# Changing a nanobody at its interface with an SRPBCC domain-containing protein

The target was an SRPBCC domain-containing protein from Actinomycetota, possibly a single domain of the full protein.

Target sequence: MAGSTGRNNDIISLRIVTQFPAEAARIFSIIGDGGQWPETLDPRILKRNPNSRVIAALADFSRPEFTIEPNTEGCEVTLLHDLIQNDEDRNEYQKLWSAWFKTINKRVTV

Starting nanobody, numbered sequentially along its chain rather than by an antibody scheme: EVQLVESGGGLVQAGGSLRLSCVASGITVSDDDFAWYRQPPGNERDWVATIFSDLTRYADSVKGRFTVSRDNAKNTLYLQMNSLEPEDTATYYCWDFEERIWGQGTLVTVSS

Co-folded model of the target and the binder:
Amino acid sequence: MAGSTGRNNDIISLRIVTQFPAEAARIFSIIGDGGQWPETLDPRILKRNPNSRVIAALADFSRPEFTIEPNTEGCEVTLLHDLIQNDEDRNEYQKLWSAWFKTINKRVTV
Amino acid sequence: EVQLVESGGGLVQAGGSLRLSCVASGITVSDDDFAWYRQPPGNERDWVATIFSDLTRYADSVKGRFTVSRDNAKNTLYLQMNSLEPEDTATYYCWDFEERIWGQGTLVTVSS
């Protein structure tokens, strides 16, 4: 109870963690290129830290942030998408991101 | 340790102005993305304004009256609030998106 104040639960956000069987550089080459994102998003990339982080603003001014962490099976990507305007949009983003990560996984597993 | 400290709140009459400050330590204000939020008494925290690099956006209820800015020399964010209304009464917080932290808040009371 005491530890729950002033956190992401005051902001509509979404968090997805996905393990990829590819090196961080390979995943970064996809996620860091806004032209490869789901075509409806048209992101403005705000920050790229090579092989480790991509931050963007979308047209609705929501803020997806990808963190890429290498591990023994490839890398783990955490998406934290803040400033989503309502729950319906959050549900649509959940579907969109999950589908895109599945596509990325297929590309890097062959 | 990263800290955000808001100040500048107080009692002001409707139509008045206040400038809030959010002083950061442990981070460089120019490097991170920030927002101002407010929590009216007895209500949920509401988004007020966002500053991403040089991009700014405001809630419709404050657009044209409030302006967010950075002063990198003082490592400080500002929220300039003009034409204040009683509905602007709230505790105002700054938020650092990268560090996931709030300040302690500063109370603004707008009297009619």
């Amino acid at each position: 109870m005491a530890g729950s104040t002033g956190r992401n639960n005051d902001i509509i956000s979404l968090r997805i963690v996905t393990q990829f069987p590819a090196e961080a550089a390979r995943i970064f080459s996809i996620i860091g290129d806004g032209g490869q994102w789901p075509e409806t998003l048209d992101p403005r990339i705000l920050k790229r830290n090579p092989n480790s982080r991509v931050i963007a603003a979308l047209a609705d001014f929501s803020r997806p942030e990808f963190t890429i962490e290498p591990n023994t099976e490839g890398c783990e990507v955490t998406l934290l998408h803040d400033l989503i305007q309502n729950d319906e949009d959050r549900n649509e983003y959940q579907k969109l991101w999950s589908a895109w990560f599945k596509t990325i996984n297929k590309r890097v597993t062959v | 340790e990263v800290q955000l400290v808001e100040s500048g709140g107080g009692l002001v009459q409707a139509g008045g102005s206040l400038r809030l400050s959010c002083v950061a330590s442990g981070i460089t204000v120019s490097d991170d993305d920030f927002a101002w939020y407010r929590q009216p008494p007895g209500n949920e925290r509401d988004w007020v304004a966002t500053i991403f690099s040089d991009l700014t956006r405001y809630a419709d209820s404050v657009k044209g009256r409030f302006t967010v800015s950075r002063d990198n020399a003082k490592n400080t964010l500002y929220l300039q609030m003009n034409s204040l209304e009683p509905e602007d009464t709230a505790t105002y917080y700054c938020w650092d998106f990268e560090e996931r932290i709030w300040g302690q808040g500063t109370l603004v009371t707008v009297s009619s």

All structures and binding outcomes described here were computed, not measured.

## Trial 1: Leu55→Phe and Phe97→Tyr

Together, Leu55→Phe and Phe97→Tyr greatly weakened the binder's predicted affinity relative to the reference, the best design so far, which here was the starting nanobody. Leu55 in CDR2 had rested against the target's Arg44 and Phe61, and Phe97 in CDR3 against its Arg63, Asp82 and Leu83. Both replacements added bulk, but the variant could not be placed reliably on the target, so the cause remained unclear. Both were dropped.

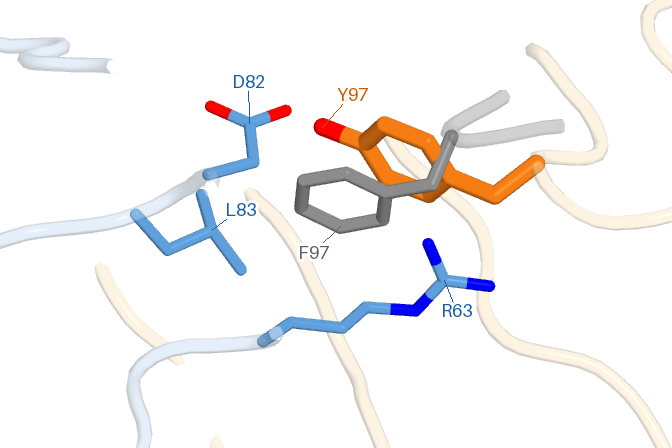
Phe97→Tyr beside target Arg63, Asp82 and Leu83, with the old side chain gray, the new one orange and target residues blue, as in all close-ups. Each close-up shows one of several predicted models, with close polar atoms joined by dashes; the text counts only contacts that most of the models share.

## Trial 2: Asp33→Asn and Phe97→Leu

Under Asp33→Asn and Phe97→Leu, predicted affinity went down sharply. Asp33 in CDR1 had formed a salt bridge with the target's Arg63, which neutral asparagine cannot do, and leucine lacks the flat ring that Phe97 had laid against the same arginine. Either loss may have mattered, but no dependable binding pose emerged. The reference stood.

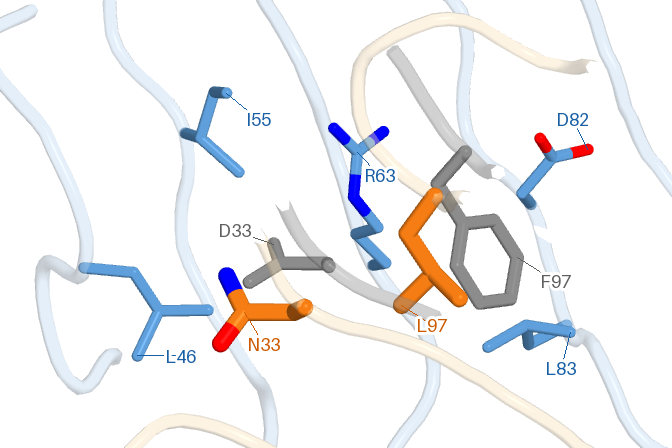
Phe97→Leu and Asp33→Asn, with target Leu46, Ile55, Arg63, Asp82 and Leu83.

## Trial 3: Leu55→Glu and Trp95→Tyr

With Leu55→Glu and Trp95→Tyr introduced, predicted affinity rose greatly. Glu55 traded leucine's packing for a salt bridge with the target's Arg44. In CDR3, Trp95 had touched target Ile11, whereas Tyr95 lay against target Arg63 and Leu83.

The binder also shifted. Its Arg45, Trp47 and Phe52 gained contacts with target Ile11, Phe61 and Arg44 respectively, while its Asp33 and Phe52 let go of Arg63. The new charge pairing and the new seating may both have helped. This design became the reference.

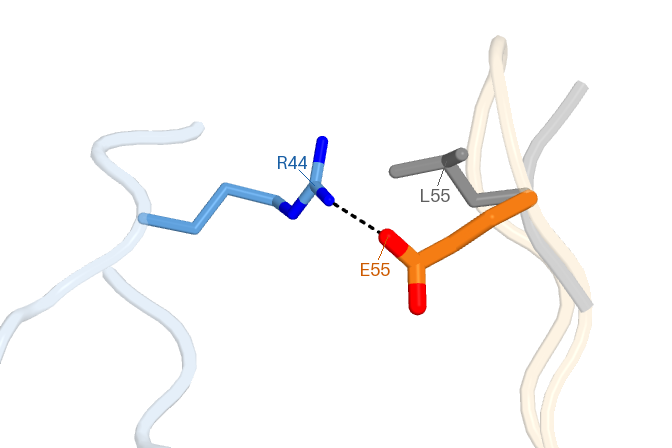
Leu55→Glu beside target Arg44, with the old binder laid onto the new pose.

## Trial 4: Asp54→Ile and Tyr95→Trp

Combining Asp54→Ile with Tyr95→Trp greatly weakened predicted affinity. Isoleucine removed the charge that Asp54, in CDR2, had paired with the target's Arg44. Tryptophan put a larger ring where Tyr95 had met target Arg63 and Leu83, and may not have suited the new seating. The variant's position on the target was too uncertain to tell, and neither change was kept.

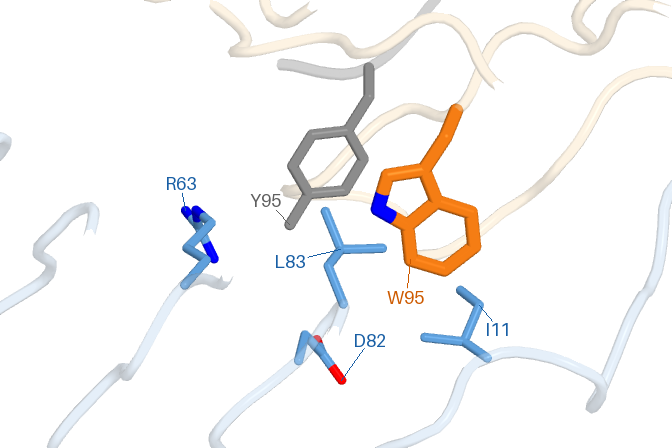
Tyr95→Trp among target Ile11, Arg63, Asp82 and Leu83.

## Trial 5: Tyr95→Phe and Arg100→Trp

Under Tyr95→Phe and Arg100→Trp, expected affinity went down steeply. Arg100 in CDR3 had packed against the target's Arg63 and Leu80 and formed a salt bridge with its Asp82, despite Arg63's like charge nearby. Tryptophan could not supply that bridge, while Phe95 lacked only a hydroxyl. The lost charge was a plausible cause, but there was no trustworthy pose to check it against. The reference stayed.

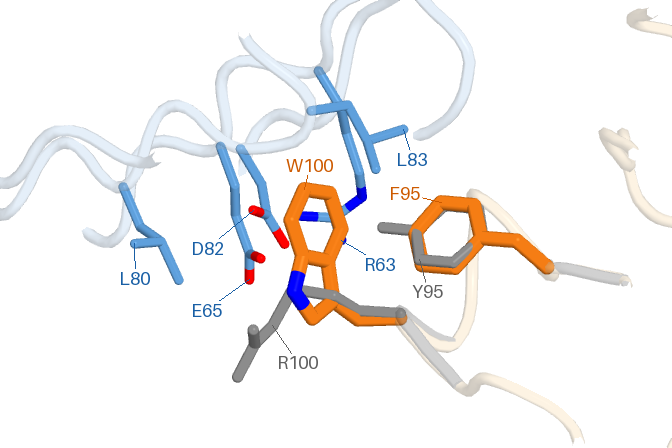
Arg100→Trp and Tyr95→Phe laid onto the earlier design's pose, near target Arg63, Leu80, Asp82 and Leu83.

## Trial 6: Tyr95→Ile and Phe97→Leu

With Tyr95→Ile and Phe97→Leu introduced, modelled affinity fell. Ile95 still touched the target's Leu83 but no longer its Arg63. Leu97 kept a contact with target Leu46 and a backbone hydrogen bond to Arg63, yet lost its packing on Arg63 and Leu83. Aromatic rings stack well against arginine, and a new backbone hydrogen bond from the binder's Glu98 to Arg63 apparently did not make up for losing both. The pair was discarded.

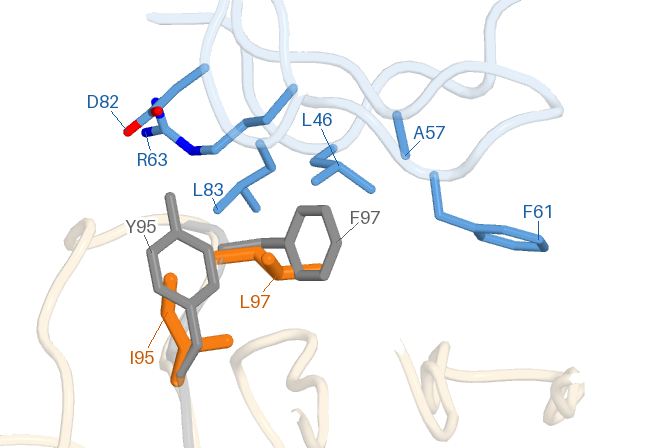
Phe97→Leu and Tyr95→Ile, with target Leu46, Arg63 and Leu83.

## Trial 7: Arg57→Gly and Tyr95→Glu

The pairing of Arg57→Gly and Tyr95→Glu left predicted affinity about as it was. Gly57 in CDR2 only grazed the target's Phe61, which Arg57 had leaned on, while Glu95 replaced ring packing with a salt bridge to target Arg63. The pose moved, bringing the binder's Glu55 onto Phe61 and its Glu98 onto target Leu46 and Ile55, and lifting its Trp102 off target Ile11 and Leu83. Gains and losses seemed to cancel, and the reference was retained.

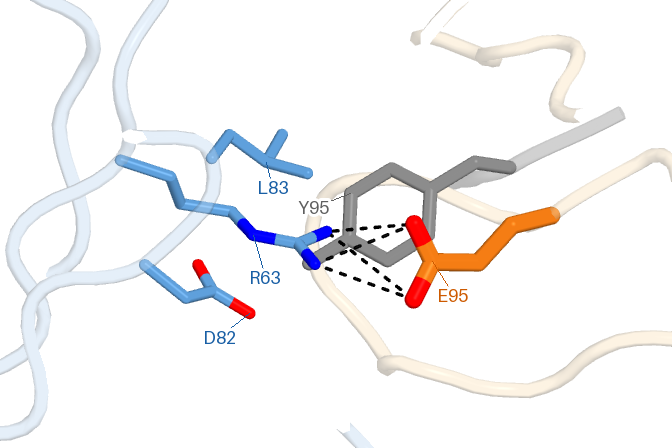
Tyr95→Glu beside target Arg63, Asp82 and Leu83.

## Trial 8: Asp54→Tyr and Glu55→Trp

Under Asp54→Tyr and Glu55→Trp, computed affinity went down. Both acidic residues had formed salt bridges with the target's Arg44. Tyr54 scarcely reached it, and Trp55 packed against it and target Phe61. That packing was probably a poor exchange for leaving Arg44 with neither charged partner. The changes were set aside.

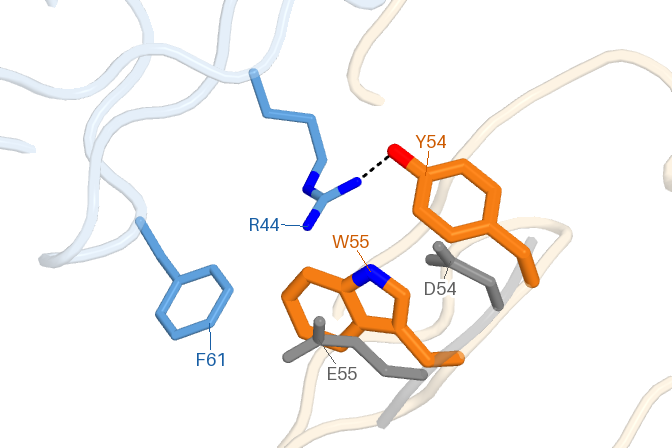
Glu55→Trp and Asp54→Tyr near target Arg44 and Phe61.

## Trial 9: Asp54→Thr and Arg57→Tyr

With Asp54→Thr and Arg57→Tyr introduced, predicted affinity rose. Thr54 gave up the salt bridge to the target's Arg44 and made no lasting contact. Tyr57 preserved the packing on target Phe61 and added a hydrogen bond to Arg44, while removing a positive charge from that area. The contacts pointed to tyrosine, though it was not tested alone, and suggested that Asp54's bridge was dispensable while Glu55 remained. Both changes entered the reference.

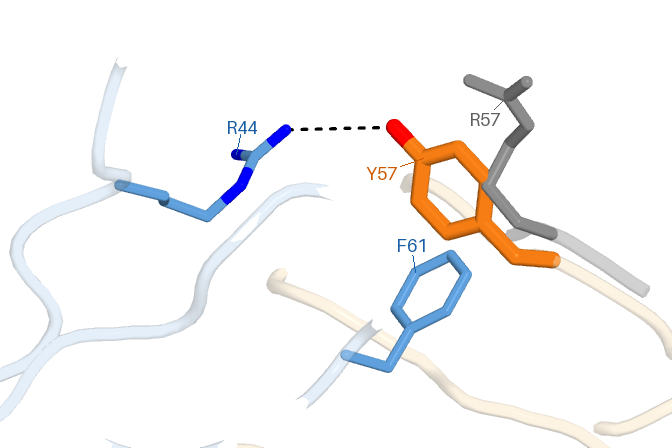
Arg57→Tyr beside target Arg44 and Phe61.

## Trial 10: Tyr95→Ile and Glu98→Ser

Together, Tyr95→Ile and Glu98→Ser weakened predicted affinity severely. Ile95 again lost the target's Arg63. Ser98 in CDR3 kept glutamate's contact with target Lys47, and added a hydrogen bond to it and backbone hydrogen bonds to target Arg53 and Arg63. The binder's Asp32 also gained a salt bridge with Lys47. These additions did not explain the decline, which may have reflected the missing ring at 95 or the missing charge at 98. The reference was unchanged.

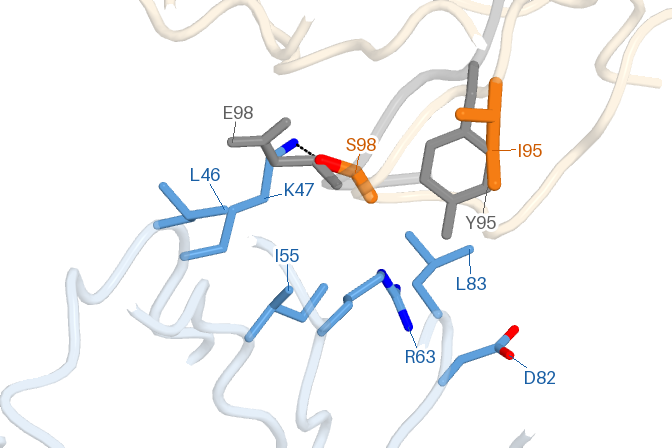
Glu98→Ser and Tyr95→Ile, with target Lys47, Arg63 and Leu83.

## Trial 11: Phe52→Trp and Arg100→Gln

Under Phe52→Trp and Arg100→Gln, predicted affinity went down markedly. Phe52 in CDR2 had nestled against the target's Arg44, Leu46, Ala57 and Phe61, and the larger Trp52 lost Leu46. Gln100 lost target Leu80 and reduced the salt bridge with target Asp82 to a hydrogen bond. The binder's Tyr57 also lost its hydrogen bond to Arg44. Both sites seemed to fit less well, and neither change was kept.

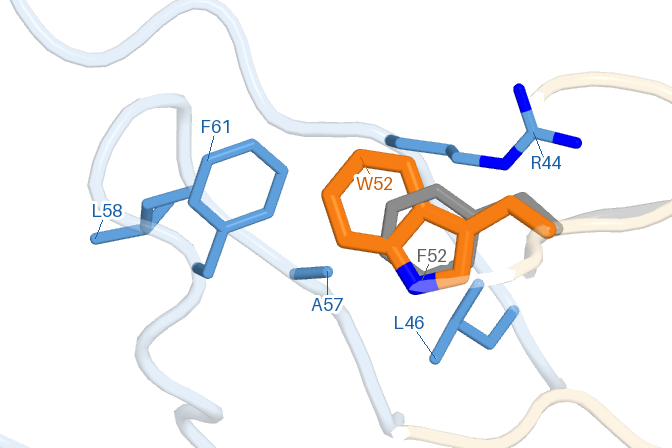
Phe52→Trp among target Arg44, Leu46, Ala57, Leu58 and Phe61.

## Trial 12: Phe52→Glu and Glu98→Leu

With Phe52→Glu and Glu98→Leu introduced, expected affinity fell steeply. Glu52 formed a salt bridge with the target's Arg44 and still touched its Leu46, but left its Ala57 and Phe61, and the binder's Glu55 lost its own bridge. In effect, one salt bridge replaced another at the expense of nonpolar packing. Leu98 added contact with target Ile55 and backbone hydrogen bonds to target Arg53 and Arg63, apparently too little to compensate. The reference stood.

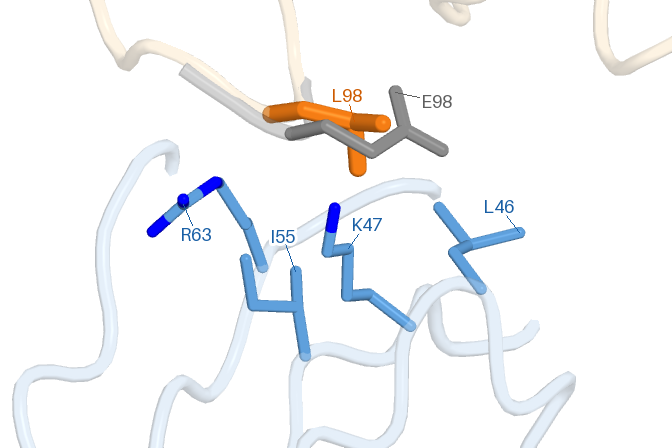
Glu98→Leu beside target Leu46, Lys47, Ile55 and Arg63.

## Trial 13: Phe52→Gly and Glu98→Pro

The combination of Phe52→Gly and Glu98→Pro greatly weakened modelled affinity. Gly52 had no sustained target contact, and Pro98 exchanged packing on target Lys47 for a backbone hydrogen bond to target Arg63. The binder's Glu55 and Tyr57 both lost their bonds to target Arg44, and its Tyr37 left target Ile11. New salt bridges from binder Asp33 to Arg44 and binder Glu99 to Lys47 did not rescue the design, perhaps because they could not replace Phe52's packing. Both changes were dropped.

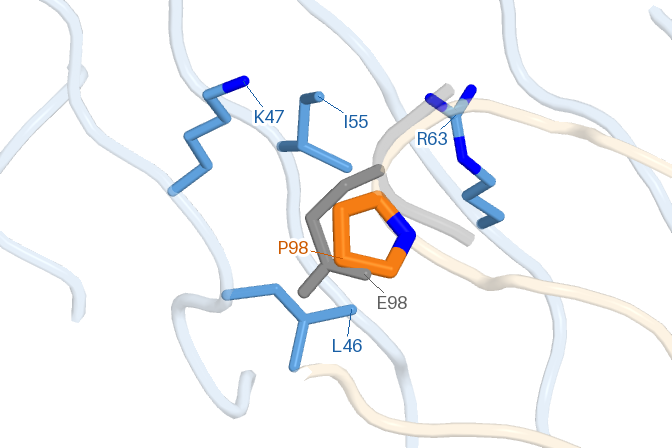
Glu98→Pro beside target Leu46, Lys47, Ile55 and Arg63.

## Trial 14: Asp32→Asn and Phe97→Tyr

Under Asp32→Asn and Phe97→Tyr, predicted affinity went up. Position 32 in CDR1 made no consistent target contact before or after. Tyr97 retained all of phenylalanine's contacts with the target's Leu46, Arg63 and Leu83, reached its Ala57, and hydrogen-bonded to the backbone of its Phe61.

The added hydroxyl was the likelier source of the gain, though an effect of Asn32 could not be excluded. Tyr97 had fared badly alongside Phe55 in trial 1, so its value probably depended on the surrounding residues and pose. This design became the reference.

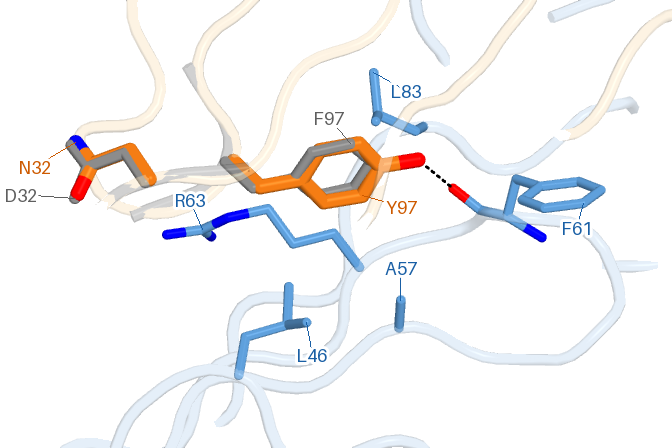
Phe97→Tyr among target Leu46, Ala57, Phe61, Arg63 and Leu83.

## Trial 15: Phe52→Trp and Tyr97→Ser

With Phe52→Trp and Tyr97→Ser introduced, computed affinity fell sharply. Both original rings had touched the target's Leu46 and Ala57. Enlarging one and removing the other may have spoiled that shared fit, although the variant yielded no credible pose to show it. The reference stayed.

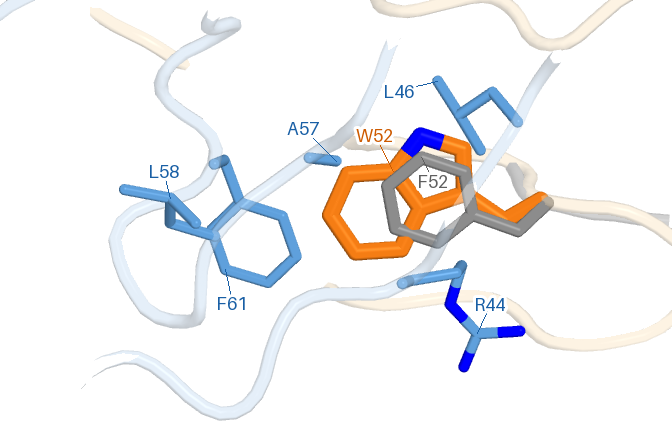
Phe52→Trp laid onto the earlier design's pose, near target Arg44, Leu46, Ala57 and Phe61.

## Trial 16: Tyr57→Asp and Tyr95→Pro

Together, Tyr57→Asp and Tyr95→Pro greatly weakened predicted affinity. One tyrosine had engaged the target's Arg44 and Phe61, the other its Arg63 and Leu83. Aspartate offers little packing surface, and proline may have distorted the backbone at the base of CDR3. No reliable complex was obtained, so these remained conjectures. Neither change was kept.

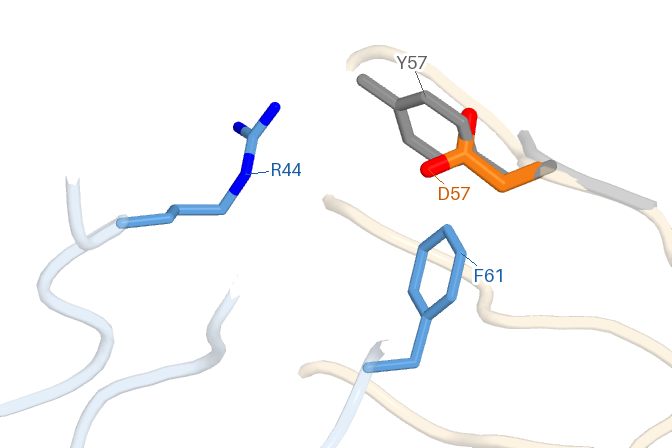
Tyr57→Asp laid onto the earlier design's pose, beside target Arg44 and Phe61.

## Trial 17: Tyr57→Leu and Glu98→Lys

Under Tyr57→Leu and Glu98→Lys, expected affinity went down steeply. Leu57 still lay against the target's Phe61 but could not hydrogen-bond to its Arg44. Glu98 had packed on target Lys47 and made a backbone hydrogen bond to target Arg53, whereas Lys98 only brushed that region, possibly repelled by its positive charges. The pose shifted, and binder Tyr95 gained a hydrogen bond to target Asp82. The pair was discarded.

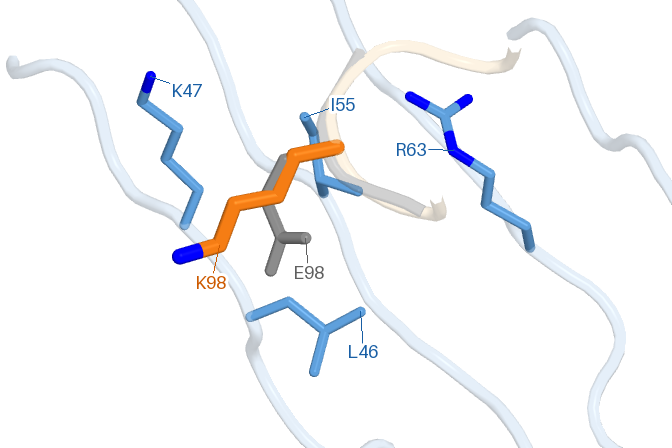
Glu98→Lys beside target Leu46, Lys47, Ile55 and Arg63.

## Trial 18: Asp33→Ser and Glu98→Pro

With Asp33→Ser and Glu98→Pro introduced, predicted affinity fell. Ser33 packed on the target's Leu46, which Asp33 had hardly touched. Pro98 gave up target Lys47 and Arg53 for a backbone hydrogen bond to target Arg63. The binder's Glu99 formed salt bridges with Lys47 and Arg53, and its Tyr95 bonded to target Asp82, so the contacts did not readily explain the decline. The reference was retained.

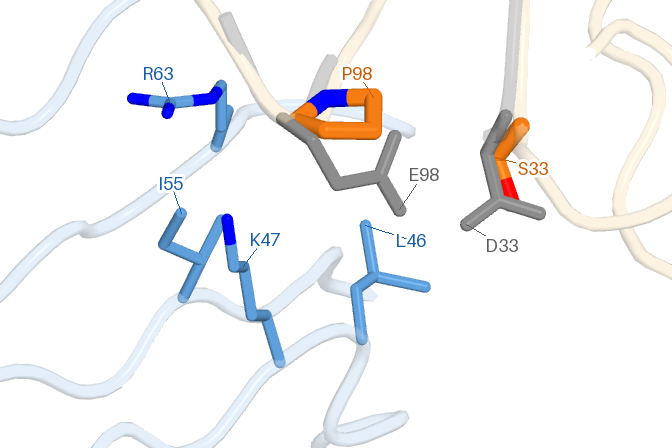
Glu98→Pro and Asp33→Ser, with target Leu46, Lys47, Ile55 and Arg63.

## The best design and what the target favored

The best design came from trial 14 and carried Asp32→Asn, Asp54→Thr, Leu55→Glu, Arg57→Tyr, Trp95→Tyr and Phe97→Tyr. Its predicted affinity was far better than the starting nanobody's, and its interface was modelled with confidence.

Final sequence: EVQLVESGGGLVQAGGSLRLSCVASGITVSDNDFAWYRQPPGNERDWVATIFSTETYYADSVKGRFTVSRDNAKNTLYLQMNSLEPEDTATYYCYDYEERIWGQGTLVTVSS

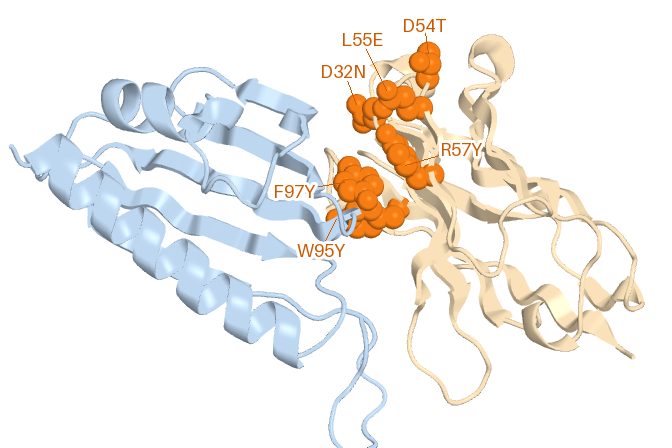
The whole final complex, with the target pale blue, the binder pale orange and side chains that differ from the start as orange spheres.

Because changes came in pairs, each positional preference was an inference. In CDR2, the predictions favored phenylalanine at 52 against the target's Leu46, Ala57 and Phe61, an acid at 55 for its Arg44, and tyrosine at 57 to engage both Arg44 and Phe61.

In CDR3, they favored tyrosines at 95 and 97 against the target's Arg63 and Leu83, with Tyr97 also bonding to the backbone of target Phe61. Glutamate at 95 was tolerated alongside Gly57. Glu98 beside target Lys47 and Arg100 paired with target Asp82 were best left in place.

The binder's framework completed the interface, with Gln39 and Arg45 at target Asp10, Trp47 on Phe61, Tyr37 on Leu83, and Trp102 on Ile11 and Leu83. The predictions argued against resizing Phe52, trading the CDR3 rings for aliphatic or small side chains, removing both acids facing target Arg44, or putting a positive charge at 98. Extra hydrogen bonds and salt bridges generally did not make up for lost aromatic packing.